# Shaping a minibinder against KhpA

The target is the RNA-binding protein KhpA from the Patescibacteria group.

Target sequence: MKQLIEYIVSNIVNHPENVQVTEESTDDKDLTKYLIKVDPEDVGRVIGKQGKVIKSIRQIVRIASIQKGTRAIVDLLEEGSLVEAPTTETV

Starting binder sequence: SPAARRAAELRKLRSIGTELAEGAVAAVEEATPDPRPRREVRRRASRVERLVRDPNVTLRTLHRAMLSLNEFAIGAVETADDEADANQ

This is the structural model for those sequences.
Amino acid sequence: MKQLIEYIVSNIVNHPENVQVTEESTDDKDLTKYLIKVDPEDVGRVIGKQGKVIKSIRQIVRIASIQKGTRAIVDLLEEGSLVEAPTTETV
Amino acid sequence: SPAARRAAELRKLRSIGTELAEGAVAAVEEATPDPRPRREVRRRASRVERLVRDPNVTLRTLHRAMLSLNEFAIGAVETADDEADANQ
């Protein structure tokens, strides 16, 4: 699942070199959480108008994970605020 | 070696292509009953699956097919959501 998510997101963004996908375990052993980190400039591109792009990504990944006998949750991290000086407000 | 690296990248891309083909078709079919986007996503997915199985495929050819499928599937789901909202 991680590689699939990386592929989809990397083909949407302007900075594919900054795409990171982190796998987190959950209390449910059949459920895995995937956290997407992208360049702050690409956050809006991954979310899309009214969240429709990230919704489409979640649907593709959810269905593909079921085909493999697992379940996946996909979330986008907005972490442009820590050390990156021109991390503007999300809007 | 360069050939070994290219073979490893191709193996990785083949695995991703199989997952994308299955997920994209299912996503579009769940999003809309419209036969047009369903037929198109199946066509693009079938092309990816054939290329995944082709021992002579290049990275460029497989990547282009996967990109085409990915862009179509996301757009088709977005269009289906827009139409559902408008038709309520």

All structures and outcomes here come from computation, and none has been measured in an experiment.

## Around target Y7, R62 and Q67

Binder E22, in helix 1, only grazes target Q67, while M66, in helix 3, rests against target Y7. What does E22->F/M66->I do?

Result: Predicted affinity stays about the same. F22 lies against target I63 and Q67, and I66 still meets Y7, although binder L20 loses that tyrosine. Gains and losses may cancel, and the starting design remains the best design so far.

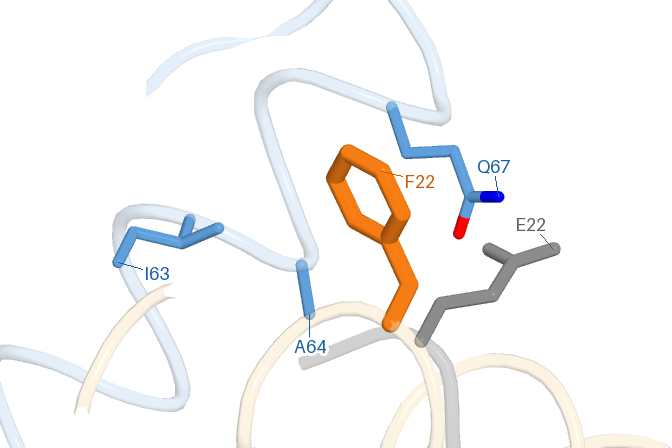
E22->F near target I63, A64 and Q67, with the old side chain gray, the new one orange and target residues blue. Only one of the repeated predictions is pictured each time, with dashes for its possible hydrogen bonds; some don't hold up in repeat predictions, and the text doesn't count them.

Binder E30, in helix 1, forms a salt bridge with target R62. What happens when E30->Q removes its charge?

Result: The variant ranks about level and is set aside. Q30 gives up the bridge and leans on target I63, which suggests that this charge pair is replaceable.

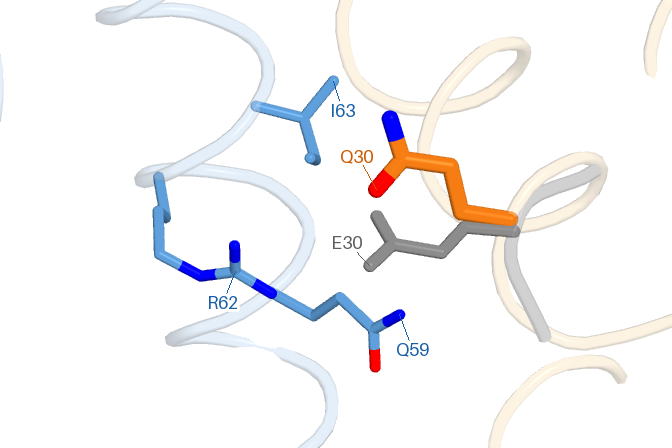
E30->Q with target Q59, R62 and I63.

Binder M66 touches target Y7. How does the polar substitution M66->Q fare?

Result: The predicted effect is neutral, so methionine stays. Glutamine still reaches Y7, perhaps through its methylene groups, while binder I16 loses target L4 and binder L20 loses Y7.

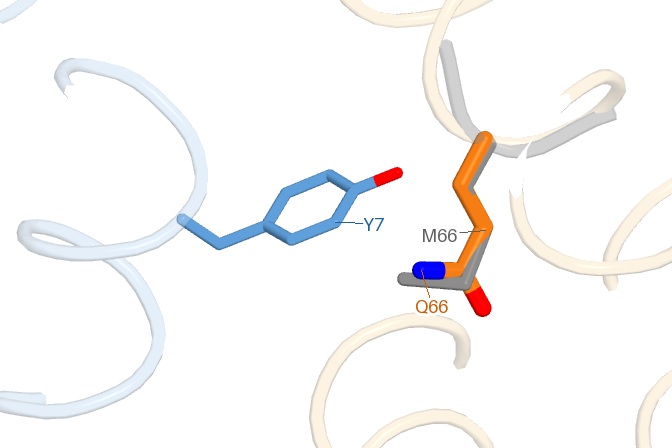
M66->Q beside target Y7.

What if M66->V puts a short, branched side chain at the same contact with target Y7?

Result: The ranking hardly moves, and valine is not kept. V66 holds the tyrosine contact, binder I16 and L20 lose the same partners as with glutamine, and binder E78 gains target V53. Side-chain length seems to matter little here.

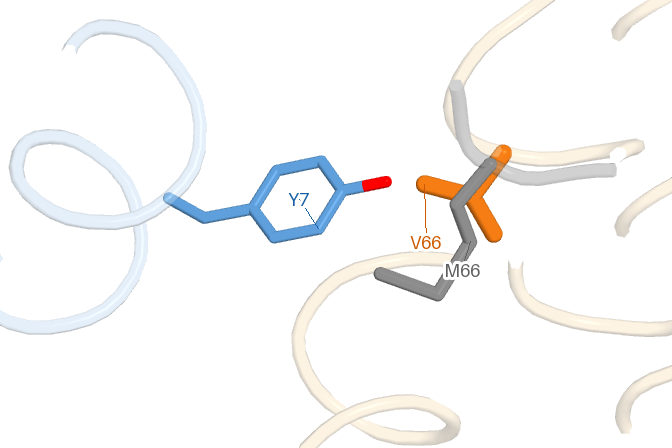
M66->V beside target Y7.

Can an aromatic ring, introduced by E30->Y, stand in for the binder's salt bridge to target R62?

Result: The variant is predicted to bind about as well as the start, which is retained. Y30 settles against target Q59 and I63, and this packing may just offset the missing bridge.

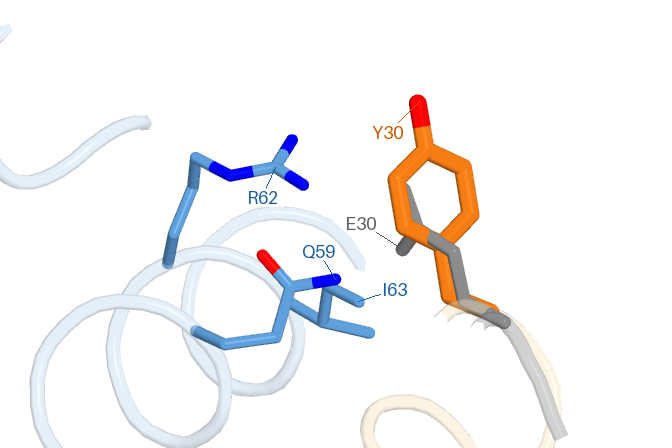
E30->Y with target Q59, R62 and I63.

## Around target I8, I60 and I63

In helix 3, binder N70 contacts target I8, and A73 lightly brushes target I60. What comes of enlarging both with N70->Y/A73->V?

Result: Predicted affinity is essentially unchanged, and neither substitution is carried forward. Y70 reaches target I8, I12 and I60, while V73 still only brushes I60. Binder E19 and I74 gain target M1 and V53, respectively. However, binder L20 loses Y7, A27 loses I60, and L67 loses its backbone hydrogen bond to Y7. Accommodating the added bulk may cost as much as it returns.

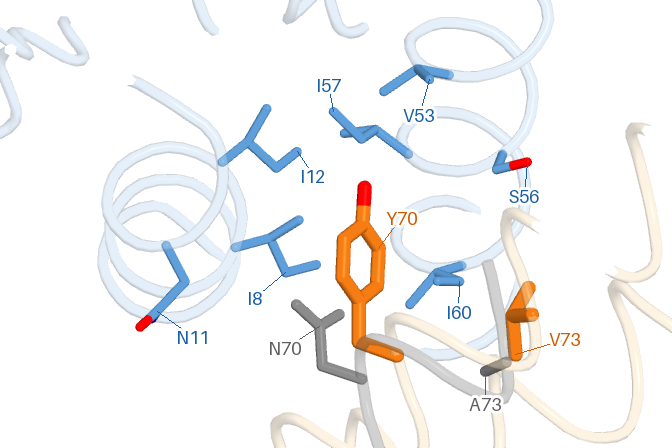
N70->Y/A73->V among target residues including I8, I12 and I60.

Binder E30 pairs with target R62, and M66 lies against target Y7. How does E30->Q/M66->S, which makes both polar and uncharged, compare?

Result: It ranks alongside the start and is not adopted. Q30 meets target I63, and even the small serine touches Y7. Binder I74 gains a backbone hydrogen bond to target S56, while I16 and L20 lose target L4 and Y7, respectively. Both substituted positions appear tolerant.

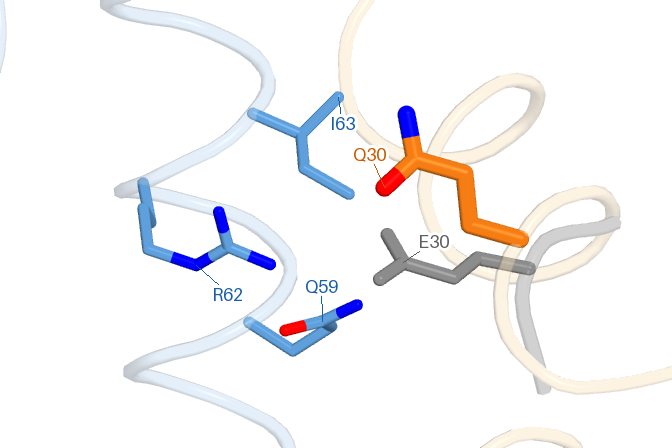
E30->Q from the paired variant, with target Q59, R62 and I63.

Binder A27, in helix 1, sits against target Q59 and I60, and M66 against target Y7. What follows when A27->L/M66->A enlarges one and shrinks the other?

Result: The variant is predicted to bind worse and is dropped. The model cannot place it reliably on the target, so its contacts offer no explanation. Because position 66 tolerates serine, crowding by leucine at 27 is a plausible cause, but neither substitution is tested alone.

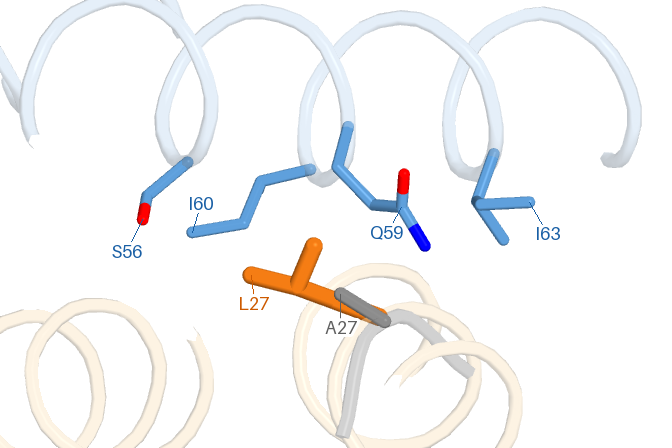
A27->L laid onto the earlier design's pose, with target S56, Q59, I60 and I63.

E30->N both shortens and neutralizes the binder's partner for target R62. Does that matter?

Result: The predicted effect is negligible, and the start remains the best design so far. N30 makes only a glancing contact with target I63. Since little replaces the salt bridge, that bridge probably contributes little.

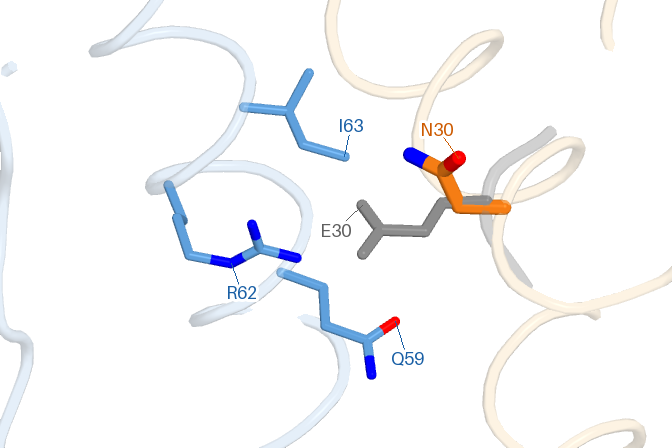
E30->N with target Q59, R62 and I63.

## Along binder helix 3

Binder V77 rests on target S56. What does the extra carbon of V77->L do?

Result: Predicted affinity rises, and L77 is carried forward. Leucine keeps S56 and extends to target Q59 and I60. Elsewhere, binder D81 gains a salt bridge to target K52, E19 gains target M1, and L20 loses target Y7. The longer side chain probably covers nonpolar surface on I60 that valine cannot reach.

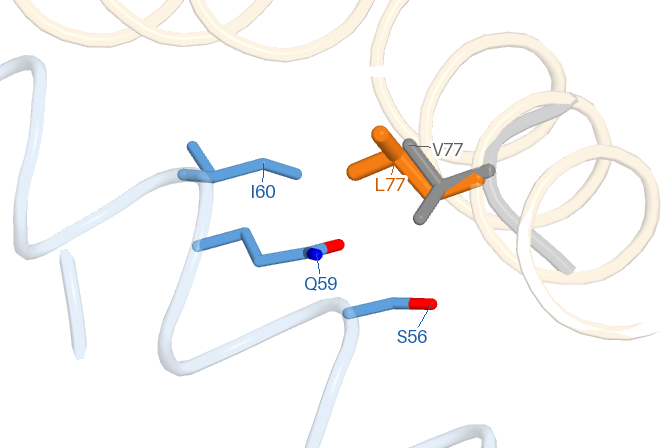
V77->L with target S56, Q59 and I60.

One turn along, binder D81 now lies against target K52 and K55 and forms salt bridges with both. How does the uncharged D81->M fare?

Result: This variant is more likely to bind, by the model, and M81 joins L77 in the best design so far. Methionine contacts both lysines and target S56. Binder E22 and E78 gain packing with target Q67 and V53, while L77 and D82 lose packing with Q59 and K52. Lysine has a long hydrocarbon stem, and covering it may be worth more than charge pairs that compete with water.

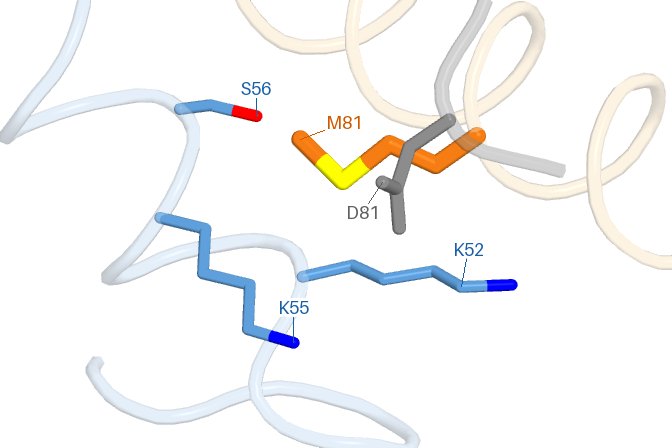
D81->M with target K52, K55 and S56.

Binder N70 presents a polar amide to the nonpolar target I8. What is the effect of N70->M?

Result: The variant is predicted to bind far better, and M70 is kept. It touches target I8 and N11, although binder E19, L20 and E78 lose contact with target L4, I8 and V53, respectively. A flexible, nonpolar chain probably suits this spot better than an amide that must shed water. Tyrosine, tried with A73->V in the starting design, brings no predicted gain, so shape may matter as well as hydrophobicity.

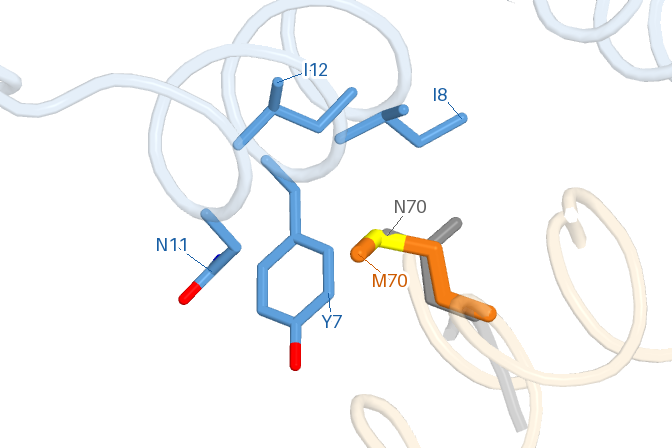
N70->M with target Y7, I8, N11 and I12.

## The target's Q3–Y7 and K52–S56 surfaces

Binder L13, in helix 1, leans on target Y7. What happens with the more flexible L13->M?

Result: Predicted affinity holds steady, and leucine stays. M13 meets the same tyrosine and finds no further partner, so the two side chains seem to do the same job.

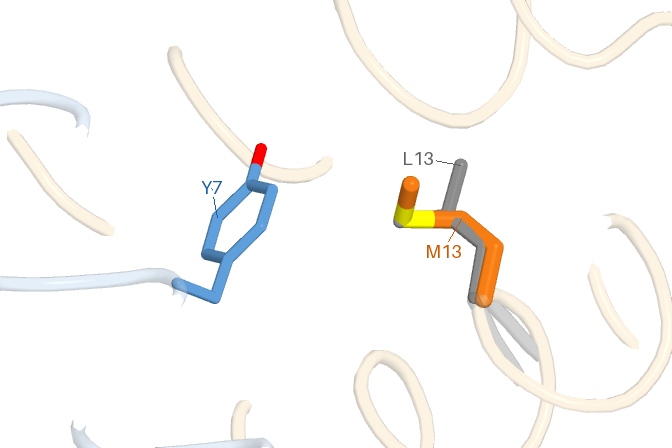
L13->M beside target Y7.

Binder M66 contacts target Y7, and I74, between M70 and L77 on helix 3, contacts target S56. Where does M66->Q/I74->A rank?

Result: It ranks far lower than the best design so far and is discarded. Q66 keeps Y7, but A74 scarcely reaches S56, and binder I16 loses target L4. M66->Q alone is neutral in the starting design, which points to the loss of bulk at 74, perhaps leaving a gap. This remains an inference, because I74->A is not tested separately.

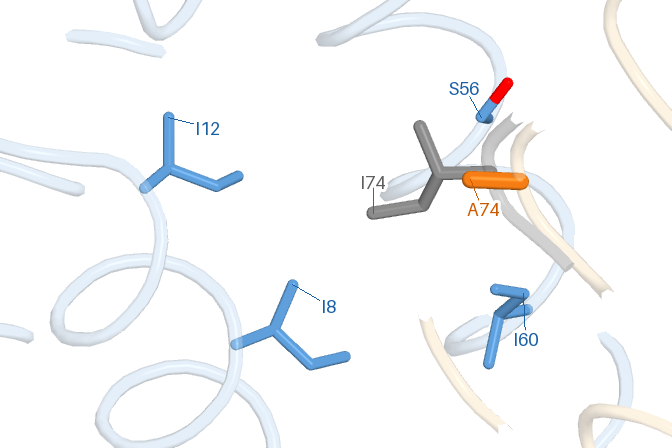
I74->A with target I8, I12, S56 and I60.

Binder E22 makes only slight contact with target Q67, and E78, in helix 3, lies against target K52. What does removing both charges with E22->G/E78->I bring?

Result: The predicted effect is positive, and both substitutions are carried forward. G22 makes a backbone hydrogen bond to Q67, and I78 keeps the contact with K52. Glycine may let Q67 approach the backbone, and isoleucine may suit the lysine's stem, but their contributions cannot be separated.

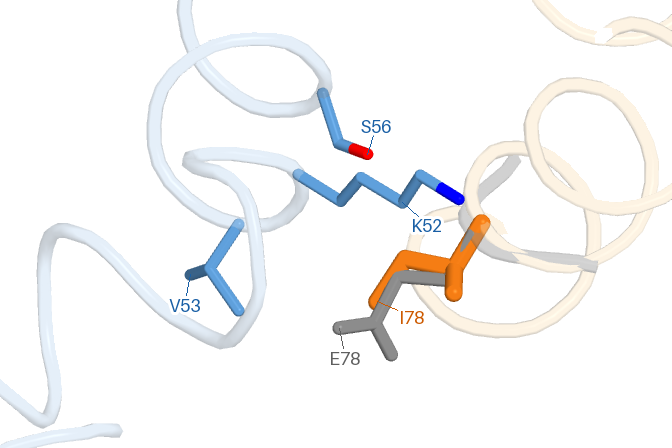
E78->I with target K52, V53 and S56.

Binder K12, in helix 1, touches target Q3. What does K12->H change?

Result: The variant is about as likely to bind, by the model, so lysine stays. Histidine keeps the contact and adds a hydrogen bond to Q3, which may merely replace one made with water.

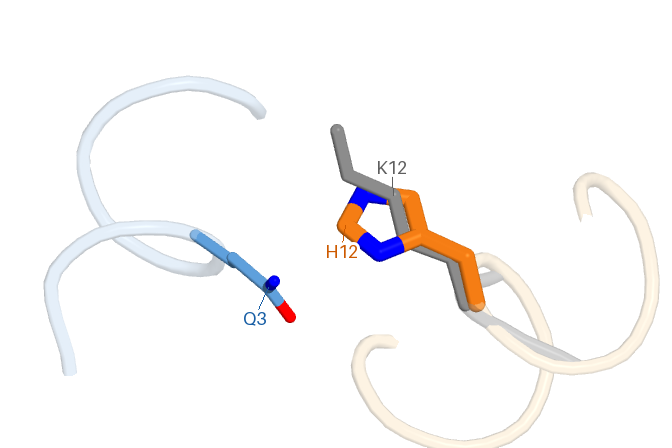
K12->H beside target Q3.

## The whole interface

The best design overall carries E22->G/N70->M/V77->L/E78->I/D81->M. It is predicted to bind far better than the start, and its interface is modelled with confidence.

Final binder sequence: SPAARRAAELRKLRSIGTELAGGAVAAVEEATPDPRPRREVRRRASRVERLVRDPNVTLRTLHRAMLSLMEFAIGALITAMDEADANQ

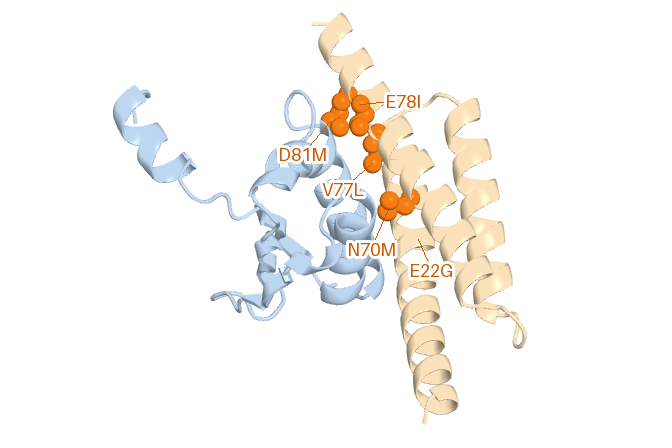
The final complex, with the target pale blue, the binder pale orange and side chains that differ from the start as orange spheres.

The predictions favor a nonpolar stripe along binder helix 3: methionine at 70 against target I8 and N11, leucine at 77 against S56 and I60, and methionine at 81 against K52 and K55. Isoleucine at 74 probably belongs to this stripe, and glycine at 22 with isoleucine at 78 is favored as a pair.

Around the stripe, binder H63 hydrogen-bonds to target Y7, E19 pairs with target K68, and D82 and D85 pair with target K52, though no variant tests these residues. Binder positions 12, 13, 30 and 66 show little preference among the replacements that leave the ranking unchanged, and extra contacts alone do not ensure a predicted gain.

On the evidence of paired substitutions, the predictions argue against enlarging binder A27 or shrinking I74. They favor keeping 27 small and 74 bulky, with flexible, nonpolar side chains at 70, 77 and 81.